# Reading a Nanobody Interface One Mutation at a Time

Our target is a bacterial ABM domain-containing protein, and the shown sequence may be just one domain of it. The binder is a nanobody, a single antibody domain that reaches its target mostly through three loops, CDR1, CDR2 and CDR3. Everything here, structures and shifts in binding alike, comes from computation; nobody has measured any of it.

Here is the target: MSQTHTVMVILESKSGKEDELKEALVRIAECSRQEDSCIEYRLYQDTGTPSQFGLYEKWKSKELHQEQFSKPYIVEFAKQAEALLAKPYLGVFGEEVSCTKGGTV

And here is the nanobody we start from: QVQLVESGGGLVQAGGSLRLSCVVSGSISSDDPYGWYRQAPGKQRELVAAIYSGDRTKYVDSVKGRFTISKDNAKKTVYLQMNSLKPEDTADYFCNLVKIRGSFTMVWGQGTQVTVSS

In silico complex, binder last:
Amino acid sequence: MSQTHTVMVILESKSGKEDELKEALVRIAECSRQEDSCIEYRLYQDTGTPSQFGLYEKWKSKELHQEQFSKPYIVEFAKQAEALLAKPYLGVFGEEVSCTKGGTV
Amino acid sequence: QVQLVESGGGLVQAGGSLRLSCVVSGSISSDDPYGWYRQAPGKQRELVAAIYSGDRTKYVDSVKGRFTISKDNAKKTVYLQMNSLKPEDTADYFCNLVKIRGSFTMVWGQGTQVTVSS
Repeated sequence: MSQTHTVMVILESKSGKEDELKEALVRIAECSRQEDSCIEYRLYQDTGTPSQFGLYEKWKSKELHQEQFSKPYIVEFAKQAEALLAKPYLGVFGEEVSCTKGGTV
Repeated sequence: QVQLVESGGGLVQAGGSLRLSCVVSGSISSDDPYGWYRQAPGKQRELVAAIYSGDRTKYVDSVKGRFTISKDNAKKTVYLQMNSLKPEDTADYFCNLVKIRGSFTMVWGQGTQVTVSS
């Protein structure tokens, strides 16, 4: 069986763009959940800092997650990103280590 | 900064071949996907071919078996070999790079026109 692929992303909107970024990310989450390759796609907004957002994503494989970057809804978001984001997002791309068979306890 | 420069477009008769080149400048990662997109007049830009880590490739159905995407890491160049060209392949062709680690940045070239005459 293929190793699943986990992605965690932190994004920050420009001041005054919180709702626009939220709407754009909601659209991405909705489209992503329809992909057969997507196991889980969760969007969070920080309750104390509304400009900060988190994504938790799980994909059937690393390769299948990479194919998302060619999808029209991601390409469209890329056109908006400079106007919406205060800075480049931070991403973690990997596998779970805390509860895996290979993890150290 | 990463920059992409396409070349190799032109006029060709149906059934002919062209090879597009995309020279990449700047700092890149072997994990970053490259793609060739095309846009015909009045249509949305569409993916034609992509190359991912481990040299995995994907093609839109209409070009499978006719087009081949490849890269030469030493020359920092991405190619699209287009064989058995059809008039419906007429479009502006764009090279694309997605930097997926550390920051999200999509980089596009200026485009190169391919015209296939019947």

Residues are numbered straight along each chain, not by an antibody scheme.

Let's see how the starting design sits in its model. The target offers a helical surface, with K62, E63, Q66, E67, F69 and S70 on one stretch and I74, V75 and A78 further along. Beside it lie P88 and Y89 in a loop, and L90 and F93 in strands.

The binder's CDR1 contributes D31, in a salt bridge with the target's K62. From CDR2, Y52 packs against Q66 and E67 and hydrogen-bonds to S70, S53 hydrogen-bonds to Q66, and R56 and K58 both pair with the acidic E67. CDR3 brings the greasy part: V98, I100 and F104 all meet F69, while F104 and M106 reach I74 and A78. R101 lies against F93, and S103 against P88.

Each mutant below is built on the running best at that moment. Try to guess each outcome before you hear it.

## 1. P33L

The first mutation is in CDR1. In the starting design, P33 makes no steady contact with the target.

Entry note: the P33L variant of this binder is predicted to bind the target far more tightly than the starting design, so it becomes the running best. L33 now packs against the target's Q66 and F69. R56 picks up a hydrogen bond to the backbone of E63, while D31 loses its salt bridge with K62. The likely reason is that leucine supplies nonpolar bulk where proline was idle.

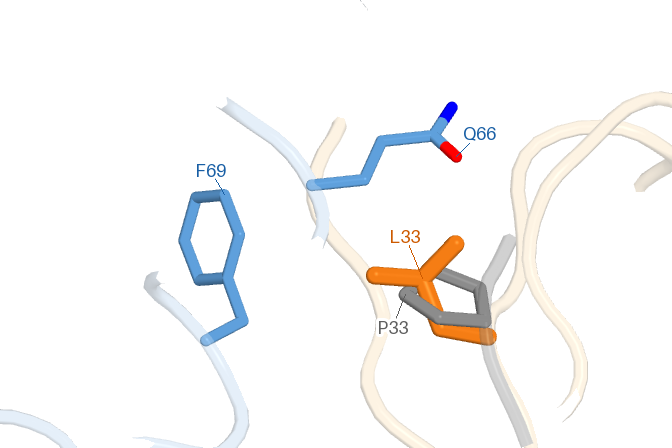
Close-up of P33L, with the old side chain in gray, the new one in orange, and target residues Q66 and F69 in blue. The close-ups each come from a single predicted structure, whose polar contacts are dashed; the discussion ignores those that don't recur across predictions.

## 2. R56T with I100V

Two mutations arrive together. In CDR2, R56 packs on the target's E63, hydrogen-bonds to that residue's backbone, and forms a salt bridge with E67. In CDR3, I100 packs on F69, and its backbone hydrogen-bonds to Y89.

It is R56T with I100V that is being evaluated, and the resulting binder is predicted to be looser than the running best, which stays in place. T56 hardly reaches E63, and Y52 loses its hydrogen bond to S70. V100 keeps both contacts of the old isoleucine. The lost charge pairing at 56 probably matters, but this pair alone cannot prove it.

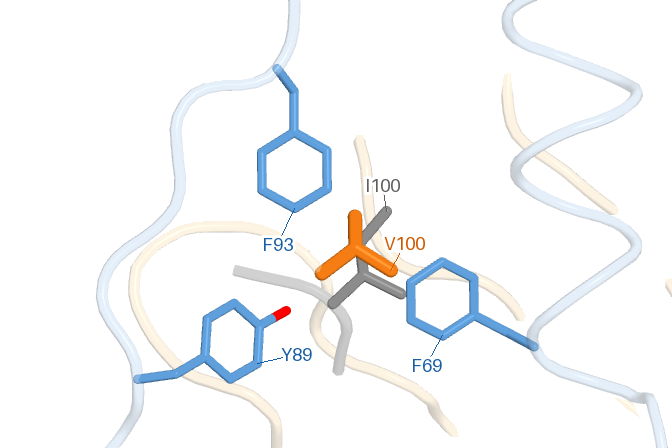
Close-up of I100V, with target residues F69, Y89 and F93.

## 3. Y52D

Still in CDR2, Y52 lies against the target's Q66 and E67 and hydrogen-bonds to S70. This mutation puts an aspartate there.

If Y52D is introduced, the predicted verdict for binding is impairment, and a large one. The running best is unchanged. The model gives no trustworthy placement for this mutant, so we cannot read new contacts from it. A plausible reason is charge: aspartate is acidic, and so is neighboring E67.

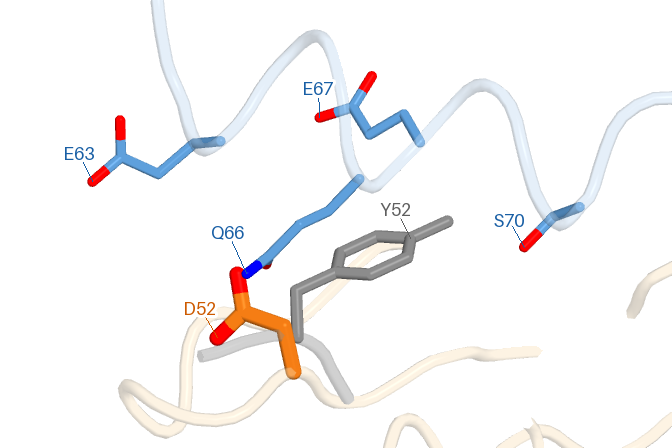
Close-up of Y52D, with the variant laid onto the earlier design's pose and target residues E63, Q66, E67 and S70 drawn.

## 4. R101Y

Now to CDR3, where R101 has a single contact, packing on the target's F93.

R101Y in the binder, when compared with the running best, produces tighter binding by prediction, and the mutation is carried forward. Y101 keeps F93, adds packing on K62, and hydrogen-bonds to Q66. Nearby, I100 gains contact with Q66, while L33 gives up F69. Tyrosine seems to suit this mixed patch because it is both aromatic and able to hydrogen-bond.

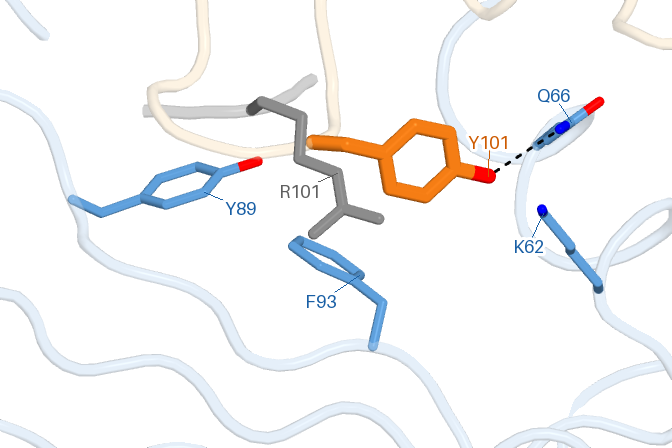
Close-up of R101Y, with target residues K62, Q66, Y89 and F93.

## 5. S53T

Back in CDR2, S53 hydrogen-bonds to the target's Q66 twice over, through its backbone and through its side chain. The mutation adds one methyl group.

Predicted affinity for the S53T variant stays about the same, so the running best stands. T53 keeps both hydrogen bonds and also packs on Q66. The extra contact apparently adds little, perhaps because the polar job was already being done.

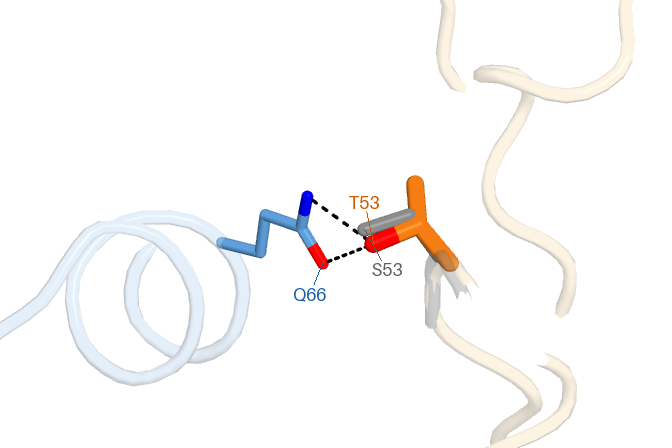
Close-up of S53T, with target residue Q66.

## 6. S53T with Y101R

The same S53T returns, now beside a reversal in CDR3. S53 has its two hydrogen bonds to Q66; Y101 packs on K62 and F93 and hydrogen-bonds to Q66.

Looking at S53T with Y101R, the predicted binding verdict is unfavorable, and the running best holds. T53 behaves as before. R101 retains only a faint touch on F93, even though L33 regains F69, S103 packs on P88, and F104 packs on I74. Since S53T alone was neutral on this same background, the loss probably lies with Y101R.

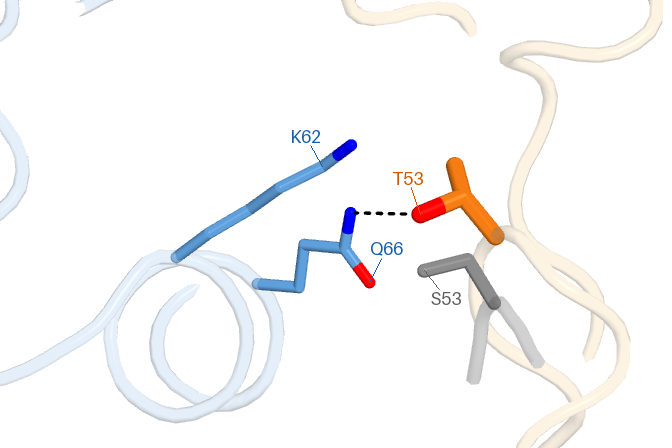
Close-up of S53T, with target residues K62 and Q66.

## 7. F104Q

F104, in CDR3, is buried among the target's F69, A78 and Y89. This mutation swaps its aromatic ring for a polar amide.

Entry note: the F104Q variant of this binder is predicted to bind the target less tightly than the running best, which remains as it was. Q104 hydrogen-bonds to Y89 and packs on Y89 and F93, but F69 and A78 are lost. Y101 also drops its contacts with K62 and Q66, although Y37 gains packing on V75. A polar side chain is probably a poor substitute on such a greasy surface.

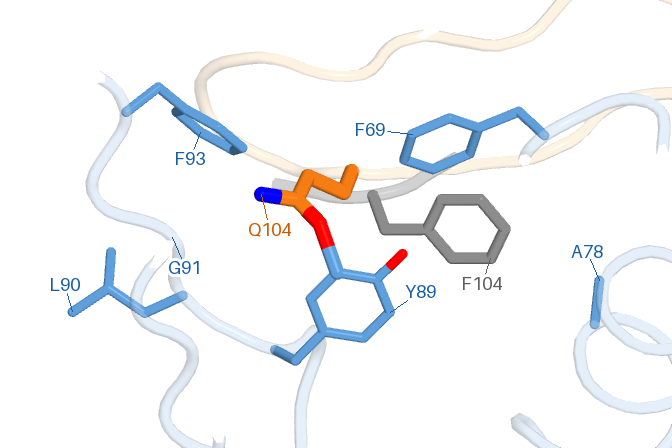
Close-up of F104Q, with target residues F69, A78, Y89, L90, G91 and F93.

## 8. S53G with S103Y

One mutation strips the side chain from S53, which holds Q66 by backbone and side chain. The other puts a large aromatic ring at 103, where the serine only grazes the target's P88.

It is S53G with S103Y that is being evaluated, and the resulting binder is predicted to be about as tight as the running best. Nothing is carried forward. G53 keeps only the backbone hydrogen bond to Q66. Y103 packs on P88 and L90, and new backbone hydrogen bonds link G102 to G91 and F104 to Y89. A small loss and a small gain may be cancelling, but the pair does not let us separate them.

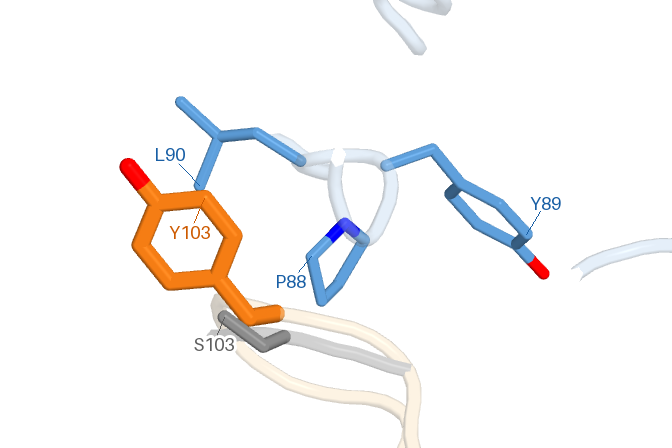
Close-up of S103Y, with target residues P88, Y89 and L90.

## 9. L33E

We return to CDR1, where L33 now packs on the target's Q66. The mutation replaces it with a glutamate.

If L33E is introduced, the predicted verdict for binding is impairment, so leucine stays. E33 still packs on Q66, and S103 gains packing on P88. Elsewhere, S53 loses its backbone hydrogen bond to Q66, and Y101 loses K62. Contact with Q66 is evidently not enough; the position seems to favor a nonpolar side chain over a charged one.

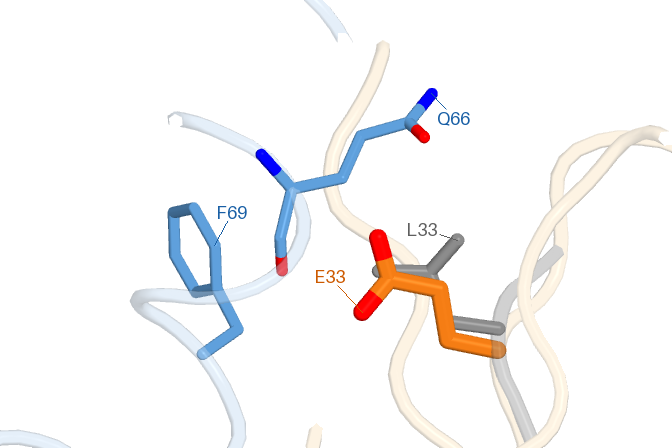
Close-up of L33E, with target residues Q66 and F69.

## 10. S103P with T105I

Two CDR3 mutations come as a pair. S103 only grazes P88, and T105 has no steady contact with the target.

S103P with T105I in the binder, when compared with the running best, produces tighter binding by prediction. Both mutations are carried forward. P103 packs on L90, and the backbone of F104 now hydrogen-bonds to that of Y89. I100 lets go of Q66 and F93, and I105 still touches nothing steadily. The new nonpolar contact at L90 may help, but the two mutations have not been tested apart.

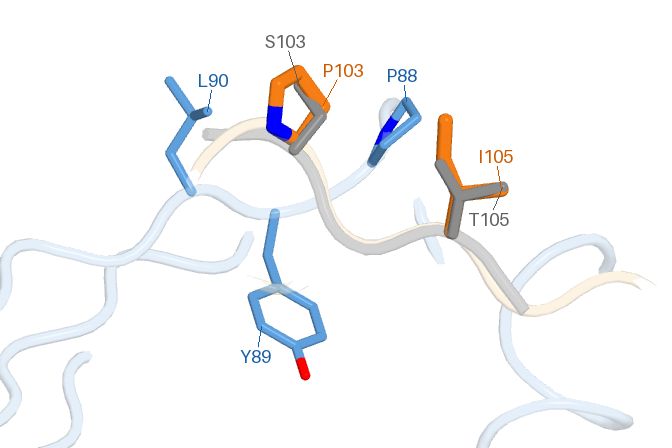
Close-up of S103P and T105I, with target residues P88, Y89 and L90.

## 11. D32N with S53T

This mutant joins a CDR1 mutation to the familiar S53T. D32 makes no steady contact with the target, while S53 keeps its paired hydrogen bonds to Q66.

Predicted affinity for the D32N with S53T variant goes down, and the running best is kept. N32 is as contact-free as the aspartate was, and T53 holds Q66 as it did before. L33 gains F69, but Y101 loses its packing on K62. The direct contacts at the two mutated positions do not explain the drop.

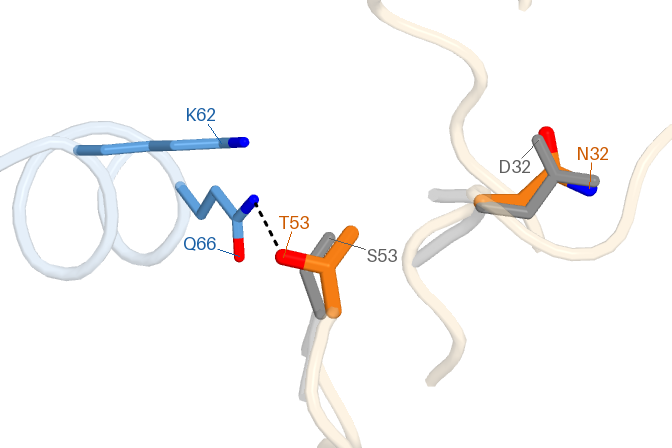
Close-up of S53T and D32N, with target residues K62 and Q66.

## 12. Y101R

Here Y101R stands alone, on the newer background. Y101 packs on the target's K62 and F93 and hydrogen-bonds to Q66.

Looking at Y101R, the predicted binding verdict is strongly unfavorable, so tyrosine stays. R101 just brushes F93. L33 gains F69 and I100 gains F93, yet these do not make up the difference. Arginine's positive charge is probably unwelcome so near the target's K62, which is also positive.

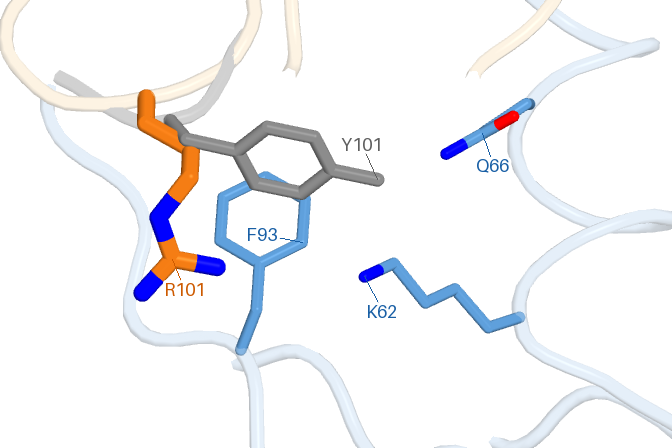
Close-up of Y101R, with target residues K62, Q66 and F93.

## 13. D32N

Now D32N is on its own. The aspartate in CDR1 has no steady contact with the target, and the mutation removes its negative charge while barely changing its size.

Entry note: the D32N variant of this binder is predicted to bind the target less tightly than the running best, which is retained. N32 touches nothing steadily either. The one recorded change is elsewhere, where Y101 loses its packing on K62. So D32N is enough by itself to cause a decline, but the contacts do not show clearly why.

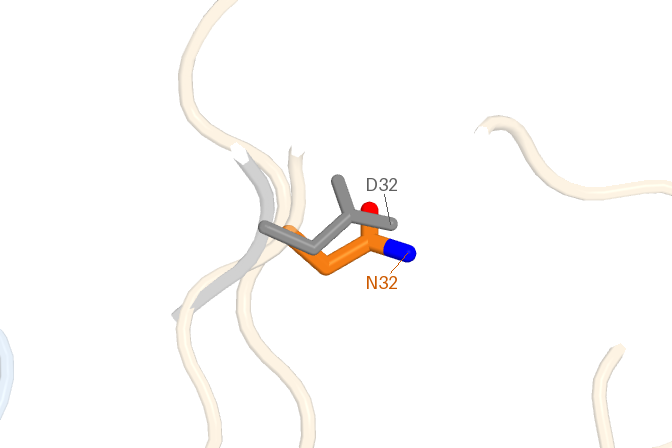
Close-up of D32N, with no target residue near enough to be drawn.

## 14. Y101G

Position 101 is up again, this time with its side chain removed altogether. What is at stake is the packing on K62 and F93 and the hydrogen bond to Q66.

It is Y101G that is being evaluated, and the resulting binder is predicted to be a much looser one than the running best, which stands. G101 has no steady contact with the target, and L33's renewed packing on F69 does not compensate. The simplest reading is that glycine has no side chain with which to replace the tyrosine's contacts.

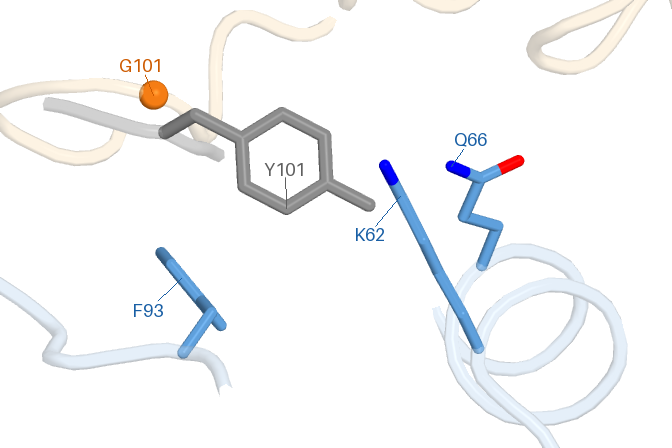
Close-up of Y101G, with target residues K62, Q66 and F93.

## 15. S53T

S53T is now tried alone on the newer background. S53 still has both its backbone and side-chain hydrogen bonds to Q66.

If S53T is introduced, the predicted verdict for binding is essentially no change, and serine remains. T53 keeps both hydrogen bonds and adds packing on Q66, just as it did on the earlier background. Serine and threonine share the hydroxyl group, which probably explains why they look interchangeable.

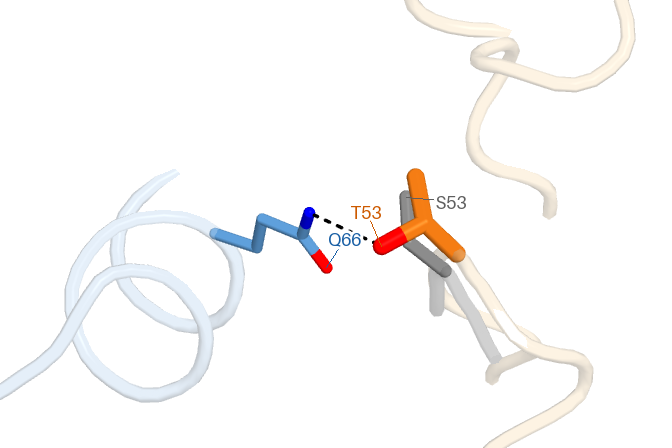
Close-up of S53T, with target residue Q66.

## 16. F104L

Back to F104, which packs on the target's F69, A78 and Y89 and shares a backbone hydrogen bond with Y89. Leucine keeps the greasy character but loses the ring.

F104L in the binder, when compared with the running best, produces looser binding by prediction, so phenylalanine stays. L104 still packs on F69 and Y89, but the contact with A78 and the backbone hydrogen bond are gone. Being nonpolar is apparently not sufficient here; the smaller side chain seems to fill the site less well.

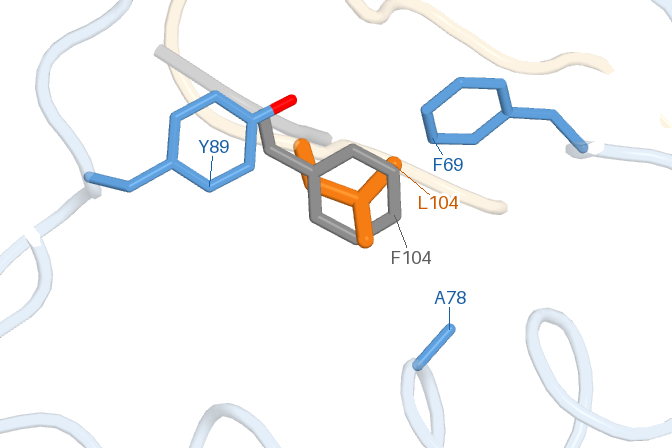
Close-up of F104L, with target residues F69, A78 and Y89.

## 17. R56Q

R56 in CDR2 packs on the target's E63, hydrogen-bonds to its backbone, and forms a salt bridge with E67. Glutamine is polar but uncharged.

Predicted affinity for the R56Q variant goes down, and the running best keeps its arginine. Q56 still packs on E63, but the hydrogen bond and the salt bridge disappear, and S53 loses its side-chain hydrogen bond to Q66. The likely cause is the missing positive charge opposite E67.

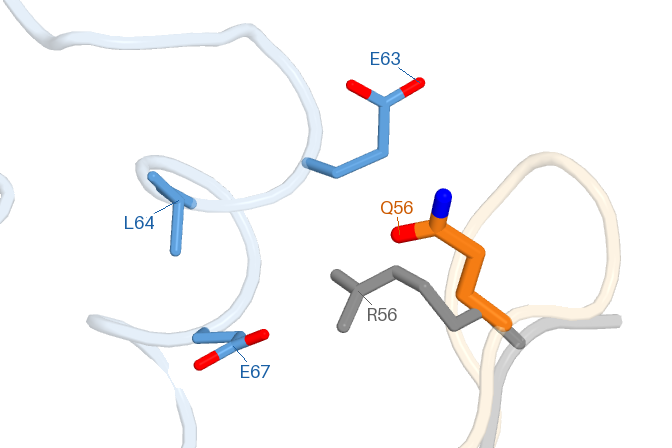
Close-up of R56Q, with target residues E63, L64 and E67.

## 18. Y52W with G102A

This mutant pairs a larger aromatic residue in CDR2 with a small change in CDR3. Y52 packs on the target's Q66 and E67 and hydrogen-bonds to S70; G102 only skims Y89 and L90.

Looking at Y52W with G102A, the predicted binding verdict is unfavorable, and neither mutation is kept. W52 still packs on Q66 and E67 and hydrogen-bonds to the backbone of E63, but it loses S70. A102 has no steady contact. D31 regains its salt bridge with K62, while S53 and R56 each lose a backbone-involving hydrogen bond, to Q66 and E63 respectively. Losing the tyrosine's bond to S70 may hurt, but the pair leaves the blame unassigned.

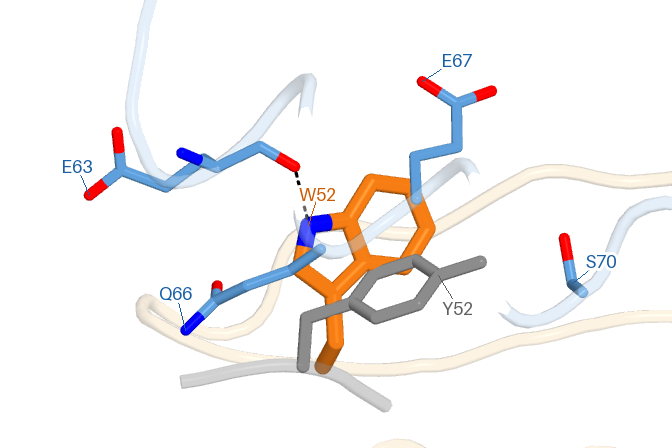
Close-up of Y52W, with target residues E63, Q66, E67 and S70.

## The design we end with

The overall best is the running best from mutant 10. It carries P33L, R101Y, S103P and T105I, and its predicted binding is far tighter than the starting design's.

Its sequence: QVQLVESGGGLVQAGGSLRLSCVVSGSISSDDLYGWYRQAPGKQRELVAAIYSGDRTKYVDSVKGRFTISKDNAKKTVYLQMNSLKPEDTADYFCNLVKIYGPFIMVWGQGTQVTVSS

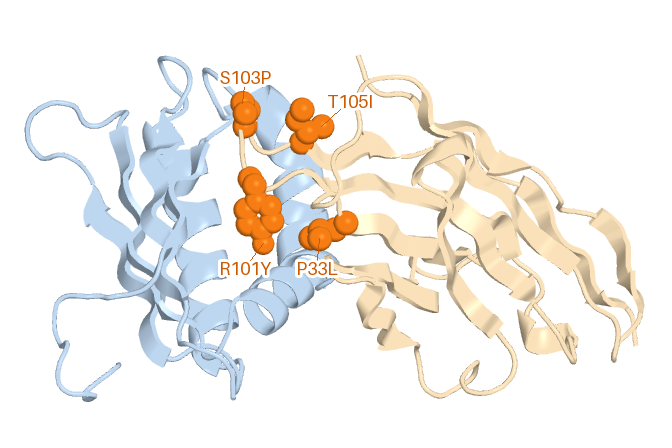
The whole final complex, with the target in pale blue, the binder in pale orange, and side chains that differ from the start as orange spheres.

## What this target wants from a binder

The predictions favor a greasy core with polar and charged contacts around it. At 104, they favor phenylalanine against F69, A78 and Y89; both polar glutamine and smaller leucine do worse. At 33, they favor leucine over the idle proline and the charged glutamate.

At 101, tyrosine is the choice, meeting K62, Q66 and F93. Arginine and glycine both fall short, so avoid giving up that aromatic, hydrogen-bonding side chain.

Facing the acidic E63 and E67, keep a positive charge at 56. Glutamine alone weakens predicted binding, and threonine does so in a pair. K58 also pairs with E67, though it is never varied here. At 52, keep tyrosine and avoid aspartate; tryptophan is less certain, because it was tested only alongside G102A.

At 53, serine and threonine serve equally well beside Q66. Proline at 103 and isoleucine at 105 are favored as a pair, with their separate shares unknown. Finally, leave D32 alone: its loss is predicted to hurt, even though it makes no steady contact with the target, a reminder that a contact list does not explain everything.